Fitting a nanobody to a phage head-tail adapter protein

The site considered here, on a phage head-tail adapter protein from Coriobacteriia, posed a mixed chemical problem. Its strands and loops carried aromatic and aliphatic side chains among charged and polar ones. A binder had to cover the greasy parts while replacing the hydrogen bonds that any buried polar group would otherwise make with water.

Target sequence: MQGEQVTVIRRTAKRDELGEPAGFTEEREQVENVVVYPGATADLAASRPEGVTVAFTLCFPKSYEGELRGCSVLVRGVEHKVVGDPQRYAPENTPGDWNLTAEVSRTDG

Starting nanobody (VHH): EVQLVESGGGVVQPGGSLRLSCVASRISFRLLFMAWYRQTPGNQRDWLATILYFGAASYADSVKGRFTVSRDNAKNTVYLQMNSLRPEDTALYYCRDNGGNYWGQGTLVTVSS

The two are predicted to dock like this:
């Protein structure tokens, strides 16, 4: 077991039959084998918004097929917000088990 | 820019072992994804193993159980321990920084009886 479990949280706005806001649905997905390490990665520095403090860099396994834009991730029980719009590397450029690197920031501010 | 230098290749008998090293220099950041590949004449480079910064690793089926990748981040060095070597492991072995798409020059391994 090389990674740890995290939980991806996606919140989607709902609309009623008149198109008005009607709350949110929240979907949670546990993802196994995510490699977690502290701090930012230089690989993503150019796309990081100014002023963001990165708590962790996460490497998701290829078996995870979800999109992370706009999501939160529970890391060791603490909610973090996904920074930016993480993209998968092309498969030919990331052989092995992991292909999606994302930075996350604390949401307690 | 990253510069990668492999070493440790040589001639060994079938069943033998070798340990390859790849030293990274001219870096200003942590190298997240490091990998080993090999190439035989007339063929494309074959992926062998990938190691992430904190040691998580994956392997091609052809080398699982025989090869082990590791890294020493204080020395910016990645290793490939090759055991139970076979004649078909004869190749030029490369390390690669997959995130930045940089390659080393390669080190030759010959397994011959």
């Amino acid at each position: 077991m090389q990674g740890e479990q995290v939980t991806v949280i996606r919140r989607t706005a709902k609309r009623d039959e008149l198109g008005e806001p009607a709350g949110f649905t929240e979907e949670r997905e546990q993802v196994e084998n995510v490699v977690v390490y502290p701090g930012a990665t230089a690989d993503l520095a150019a796309s990081r918004p100014e002023g963001v403090t990165v708590a962790f860099t996460l490497c998701f396994p290829k078996s995870y097929e979800g999109e992370l834009r706009g999501c939160s991730v529970l890391v060791r029980g603490v909610e973090h917000k996904v920074v930016g719009d993480p993209q998968r590397y092309a498969p030919e450029n990331t052989p092995g088990d992991w292909n999606l690197t994302a930075e996350v920031s604390r949401t307690d501010g | 820019e990253v510069q990668l230098v492999e070493s440790g290749g040589g001639v060994v008998q079938p069943g033998g072992s070798l340990r390859l090293s790849c030293v990274a220099s001219r870096i200003s950041f942590r190298l997240l994804f490091m990998a080993w590949y090999r190439q035989t004449p007339g063929n494309q480079r074959d992926w062998l193993a990938t190691i992430l910064y904190f040691g998580a690793a994956s392997y091609a089926d052809s080398v699982k159980g025989r090869f082990t990748v590791s890294r020493d981040n204080a020395k910016n060095t990645v290793y490939l321990q090759m055991n139970s070597l076979r004649p078909e492991d004869t190749a030029l072995y490369y390390c690669r920084d997959n995130g930045g798409n940089y390659w080393g020059q390669g080190t030759l391994v010959t397994v011959s009886s």

Residues are numbered sequentially along each chain, rather than by an antibody scheme, and CDR1 to CDR3 are the nanobody's binding loops. All structures and outcomes were computed predictions about the interface, not measurements. A script made each mutant by editing the incumbent, the best binder so far. The first incumbent was the starting nanobody, which the model could not place reliably on the target.

1. A57S and S58D, in CDR2, came out behind in the prediction. Neither this mutant nor the start had a dependable pose, so no contacts could explain the difference.

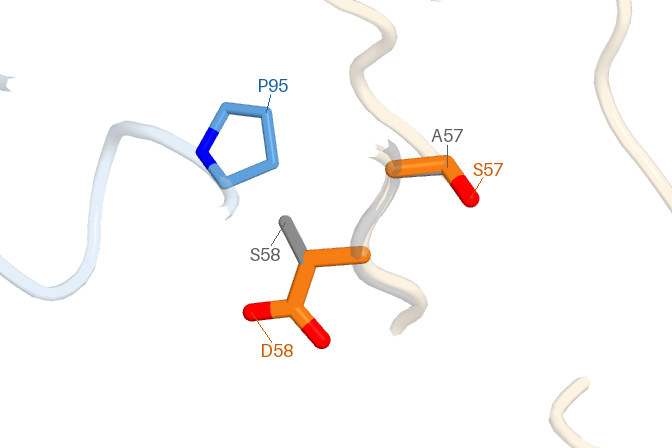
A57S and S58D near target P95, with the old binder laid onto the new pose, old side chains in gray, new ones in orange and the target in blue. Dashes in these pictures mark polar contacts in a single prediction; a bond that most other predictions lack is treated as absent in the text.

2. F33Y in CDR1 and N98G in CDR3 improved predicted binding, and both were kept. A clear pose emerged, with binder Y33 against target Y89, T94 and W98 and hydrogen-bonded to T101, while binder G98 just grazed target N93. The added hydroxyl may have helped anchor the binder, though its effect could not be separated from the glycine's.

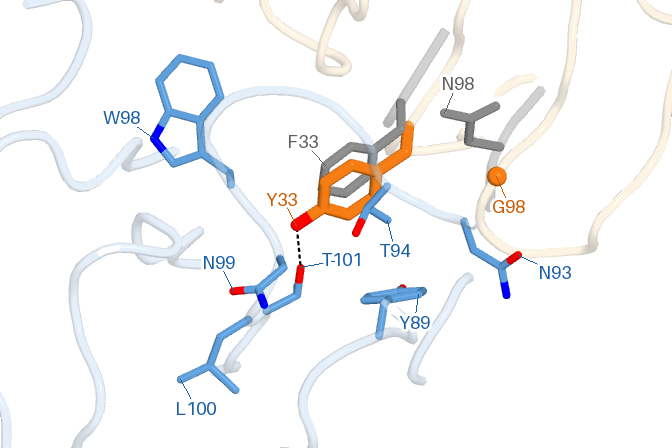
F33Y and N98G with target Y89, N93, T94, W98 and T101.

3. F54P in CDR2 and G99E in CDR3 came out ahead in the prediction, giving a new incumbent. Binder F54 had lain against target Y37 and P38, whereas proline met Y37 and T57. Glutamate leaned on target Y89, which glycine had only brushed. The pose shifted, bringing binder L32 and L52 onto Y89, and binder Y33 traded its T101 hydrogen bond for a backbone bond to Y89. Proline may have stiffened the CDR2 turn usefully, but neither edit was tested alone.

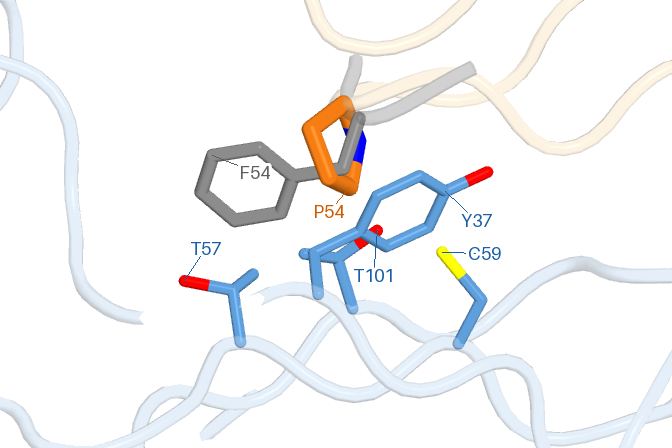
F54P with target Y37, T57, C59 and T101, the old binder laid onto the new pose.

4. L52V and A57W, in CDR2, sharply reduced predicted binding. Binder L52 had nestled among target C59, Y89, W98 and N99, and the backbone of binder A57 had bonded to target Q2. The mutant had no reliable pose, perhaps because valine underfilled that largely nonpolar patch or tryptophan crowded its edge.

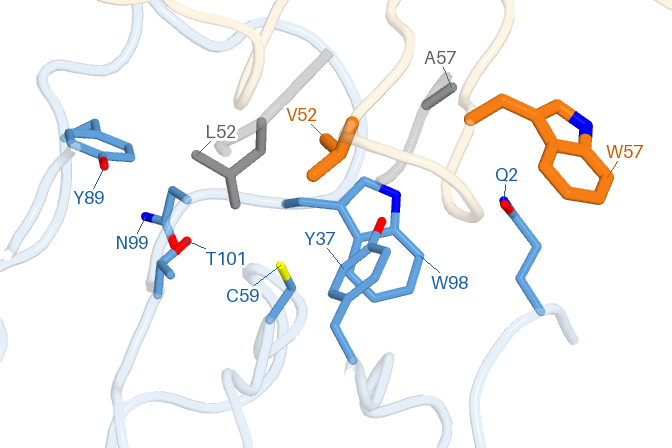
L52V and A57W with target Q2, C59, Y89, W98 and N99.

5. R30N in CDR1 and P54F in CDR2 made the nanobody far less likely to bind, by the model. Binder R30 had made no lasting contact, P54 had rested on target Y37 and T57, and the mutant could not be placed with confidence. Losing proline seemed the likelier cause, although phenylalanine had been compatible with the earlier pose of mutant 2.

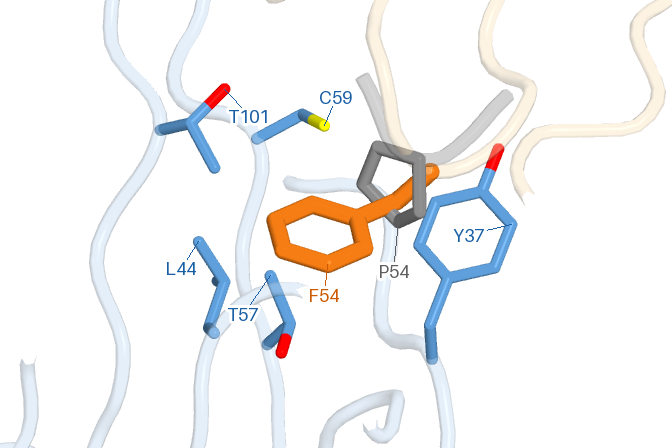
P54F laid onto the incumbent's pose, beside target Y37, T57 and C59.

6. L32A in CDR1 and P54M in CDR2 fell far behind in the prediction. Binder L32 had met target Y89 through packing and a backbone hydrogen bond, and P54 had covered target Y37 and T57. No trustworthy pose remained. Trimming the leucine or swapping a rigid ring for a flexible chain could each have been responsible.

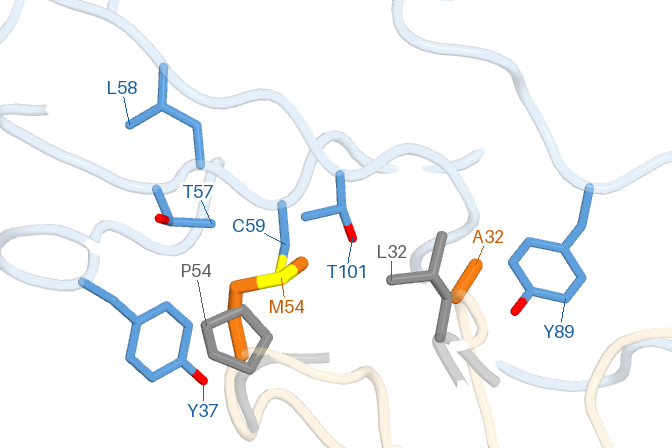
L32A and P54M laid onto the incumbent's pose, with target Y37, T57 and Y89.

7. L32Y and Y33N, in CDR1, left predicted binding about unchanged, so the incumbent stayed. Binder position 32 moved from target Y89 to D43. Asparagine at 33 still touched Y89, but gave up the tyrosine's hydrogen bonds and its contact with target T94. Elsewhere, binder Y53 reached target A42 and binder P54 reached target C59, possibly offsetting these and other losses.

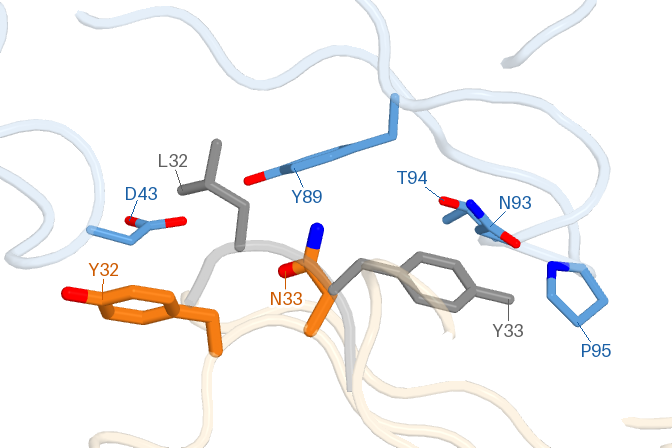
L32Y and Y33N with target D43, Y89, T94 and P95.

8. L32Y in CDR1 and G55F in CDR2 were expected to hurt binding. Binder Y32 lay against target L44 and Y89, without the old backbone bond. Binder F55 touched target Y37, but positions 55 and 56 both lost their backbone hydrogen bonds to it. Glycine adopts backbone angles that other residues resist, and this turn may have needed them.

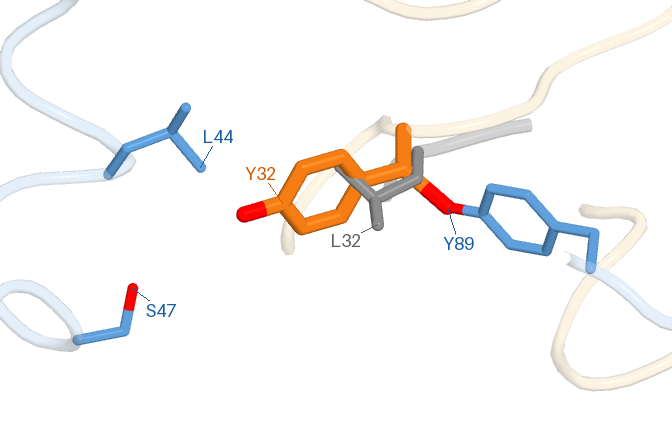
L32Y with target L44, S47 and Y89.

9. With S58F in CDR2 and G98Y in CDR3, predicted binding was greatly reduced. Binder S58 had sat against target G96 and bonded to the backbone of D97, while binder G98 had no regular partner. The pose became uncertain. Phenylalanine lacks serine's hydroxyl, and either new ring may have been too bulky.

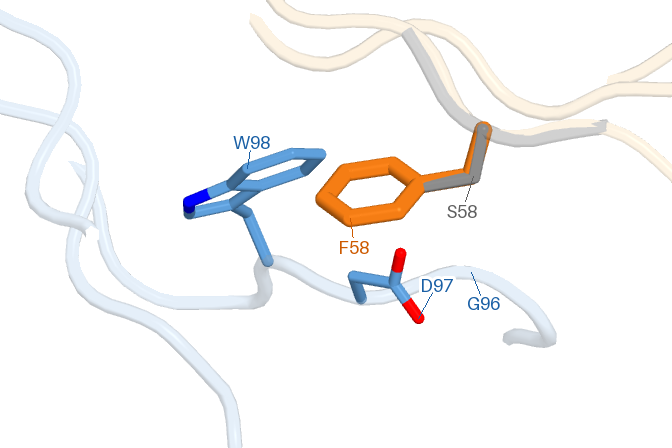
S58F laid onto the incumbent's pose, beside target G96, D97 and W98.

10. R30L in CDR1 and P54H in CDR2 came out far behind in the prediction. Of the old residues, only P54 had held steady contacts, with target Y37 and T57, and the mutant found no convincing placement. Phenylalanine, methionine and histidine had now fared alike, each with a different companion edit, suggesting that this pose relied on proline's compact, constrained shape.

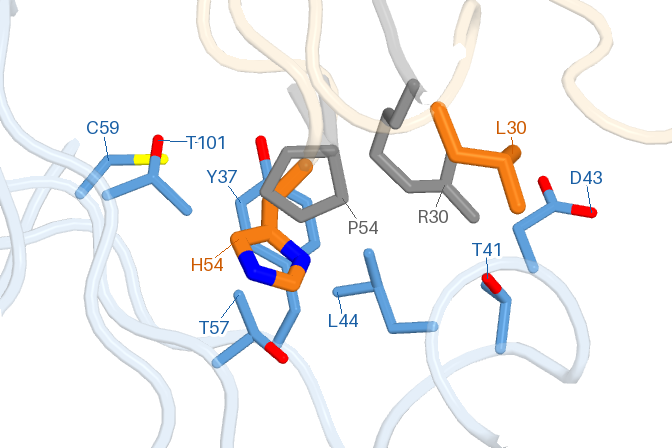
R30L and P54H laid onto the incumbent's pose, with target Y37, D43, L44 and T57.

11. Y33F in CDR1 and G55Q in CDR2 reduced predicted binding. Binder F33 still lay against target Y89 and T94 and touched P95, but the hydrogen bonds to Y89 and the P95 backbone were gone. Binder Q55 contacted target Y37 while the backbone bonds from positions 55 and 56 disappeared. This echo of mutant 8 supported a structural role for the glycine.

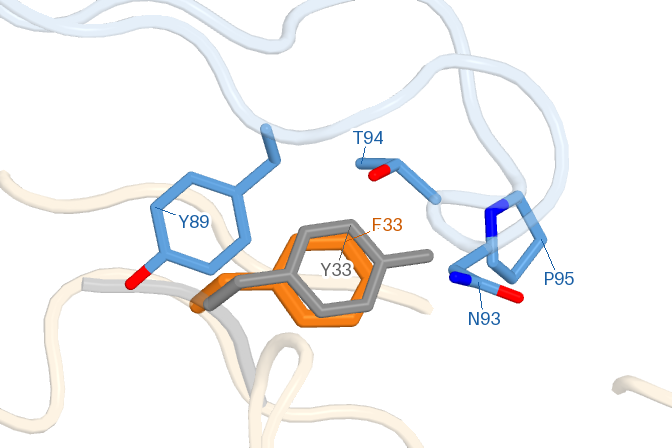
Y33F with target Y89, N93, T94 and P95.

12. Y53L in CDR2 and E99R in CDR3 left the nanobody less likely to bind, by the model. Binder Y53 had covered target L44 and T101, with a backbone bond to the latter, whereas leucine met target Y37 in a shifted pose. Arginine gained a salt bridge to target D43 and a hydrogen bond to Y89, but binder L32 and L52 lost their hold on Y89. The new charge pair apparently did not repay the rearrangement.

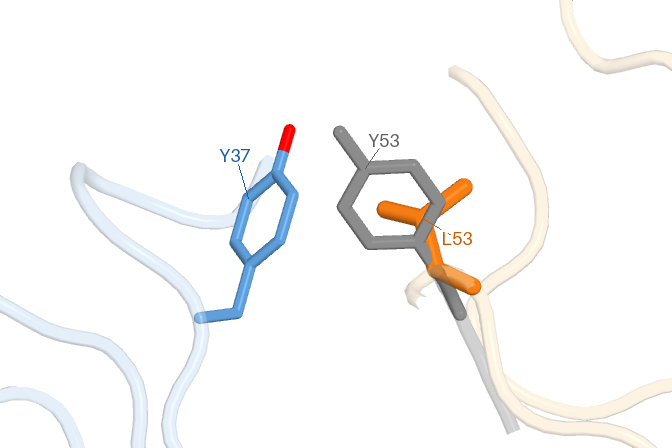
Y53L with target Y37, the old binder laid onto the new pose.

13. T50R and L52S, in CDR2, were expected to hurt binding badly. Binder T50 had hydrogen-bonded to the backbone of target P95, and binder L52 had filled the patch around target C59 and W98. No dependable pose survived. A long, charged arginine may not have fitted, and a small, polar serine was probably a poor substitute for leucine.

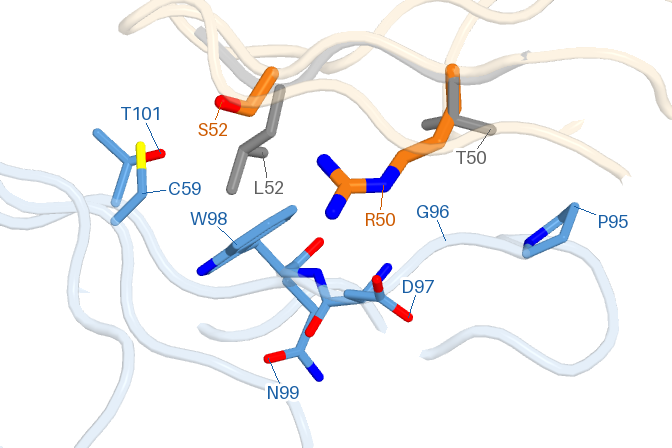
T50R and L52S laid onto the incumbent's pose, with target C59, P95, W98 and N99.

14. L32I in CDR1 and A56L in CDR2 reduced predicted binding by a wide margin. Binder L32 had contacted target Y89, and binder A56 had tucked against target V35, C59 and W98 while its backbone bonded to Y37. The model could no longer settle on a pose. Leucine plausibly overfilled a space suited to a methyl group, though the altered branching at 32 may also have mattered.

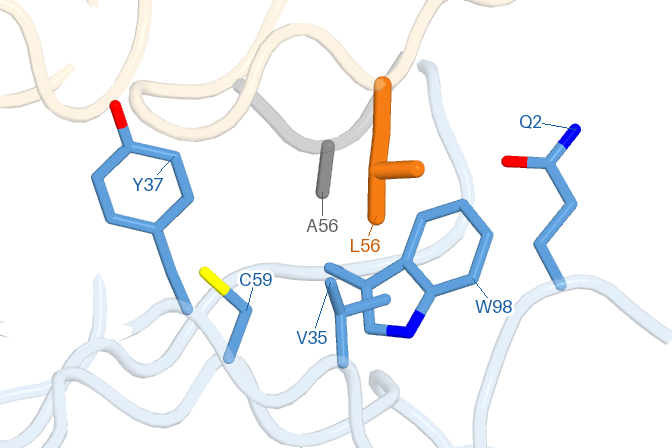
A56L with target V35, Y37, C59 and W98.

15. F29Y in CDR1 and G100V in CDR3 greatly improved predicted binding, and this mutant became the incumbent. Neither position touched the target consistently, before or after. Elsewhere, the binder's framework Y37 gained a hydrogen bond to target T94, its framework R71 a salt bridge to target D43, and its E99 a bond to the backbone of target A90. Some contacts with target Y89 and G96 were lost. The edits may have reshaped the loops, but the contacts did not reveal how.

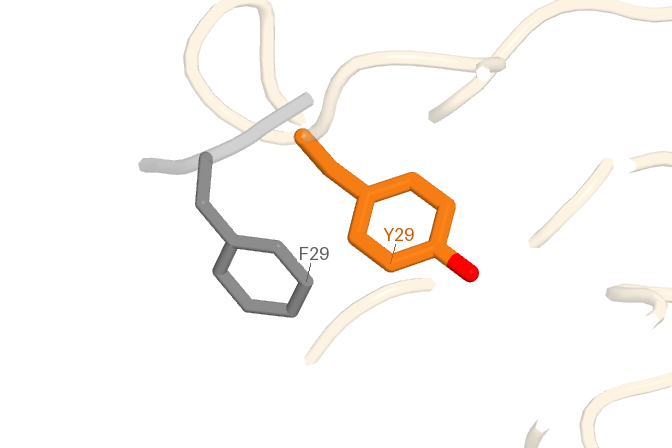
F29Y, with the old binder laid onto the new pose and no target residue near enough to draw.

16. Y33F in CDR1 and S58K in CDR2 made binding much less likely, by the model. Binder Y33 had rested on target Y89 and T94, and binder S58 on the G96–D97 stretch, but the mutant had no reliable pose. Since Y33F had retained a pose in mutant 11, albeit on an earlier incumbent, suspicion fell more on the long, charged lysine.

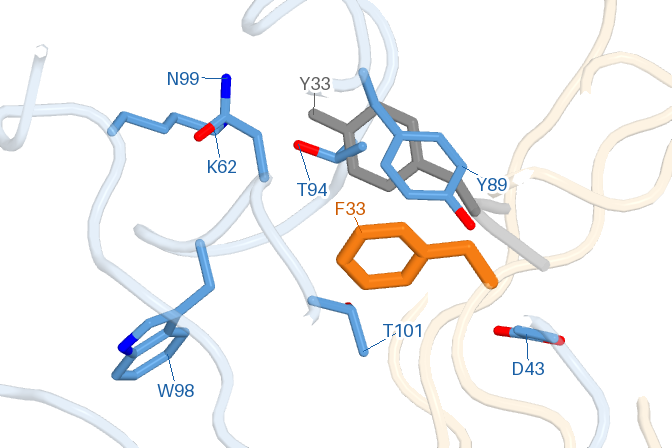
Y33F with target Y89, T94, W98 and T101.

17. L52I in CDR2 and G98N in CDR3 came out far behind in the prediction. Isoleucine kept all of leucine's partners, and asparagine pressed on target T94, which glycine had only skimmed. Binder S58 gained a hydrogen bond to target D97, but bonds from binder Y37 to target T94, and from binder R96 and E99 to target N93, were lost. The added side chain at 98 may have disturbed this polar network, though L52I could not be cleared.

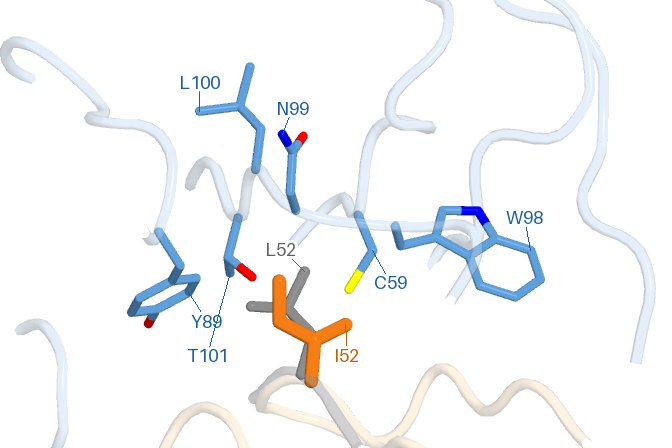
L52I with target C59, Y89, W98, N99 and L100.

The best design overall was mutant 15, carrying F29Y, F33Y, F54P, N98G, G99E and G100V. It had a confidently modelled interface and came out far ahead of the start in the prediction.

Final nanobody: EVQLVESGGGVVQPGGSLRLSCVASRISYRLLYMAWYRQTPGNQRDWLATILYPGAASYADSVKGRFTVSRDNAKNTVYLQMNSLRPEDTALYYCRDGEVNYWGQGTLVTVSS

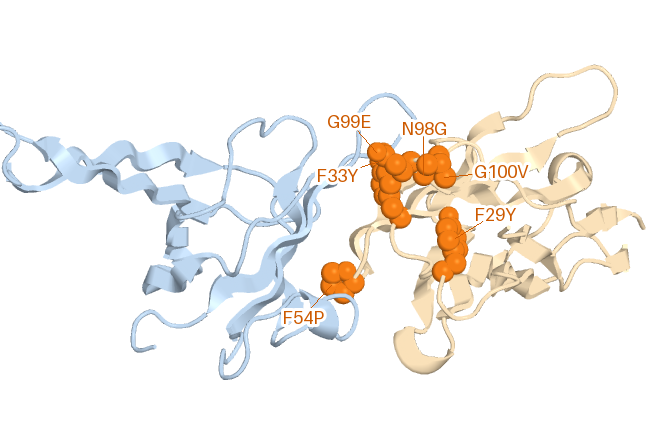
The final complex, with the target in pale blue, the binder in pale orange and side chains that differ from the start as orange spheres.

The predictions favored a closely fitted CDR2, although paired edits made each residue preference an inference. On the binder, this meant leucine at 52 for the patch around target C59, Y89 and W98, and tyrosine at 53 over target L44 and T101. A compact proline, glycine and alanine turn at 54 to 56 offered backbone hydrogen bonds to target Y37, while the small hydroxyl residues T50 and S58 met the target backbone at P95 and D97.

Around that core, the model favored binder Y33 against target Y89 and T94, glycine at 98, and polar partners for the target's loops: binder Y37, R96 and E99 along target A90 to T94, and binder R71 opposite target D43. The pair Y29 and V100 was expected to help without steady contact. The changes to avoid, by these predictions, were replacing proline at 54, shortening leucine at 52, and adding bulk at 55, 56, 58 or 98, especially where new packing came at the cost of existing hydrogen bonds.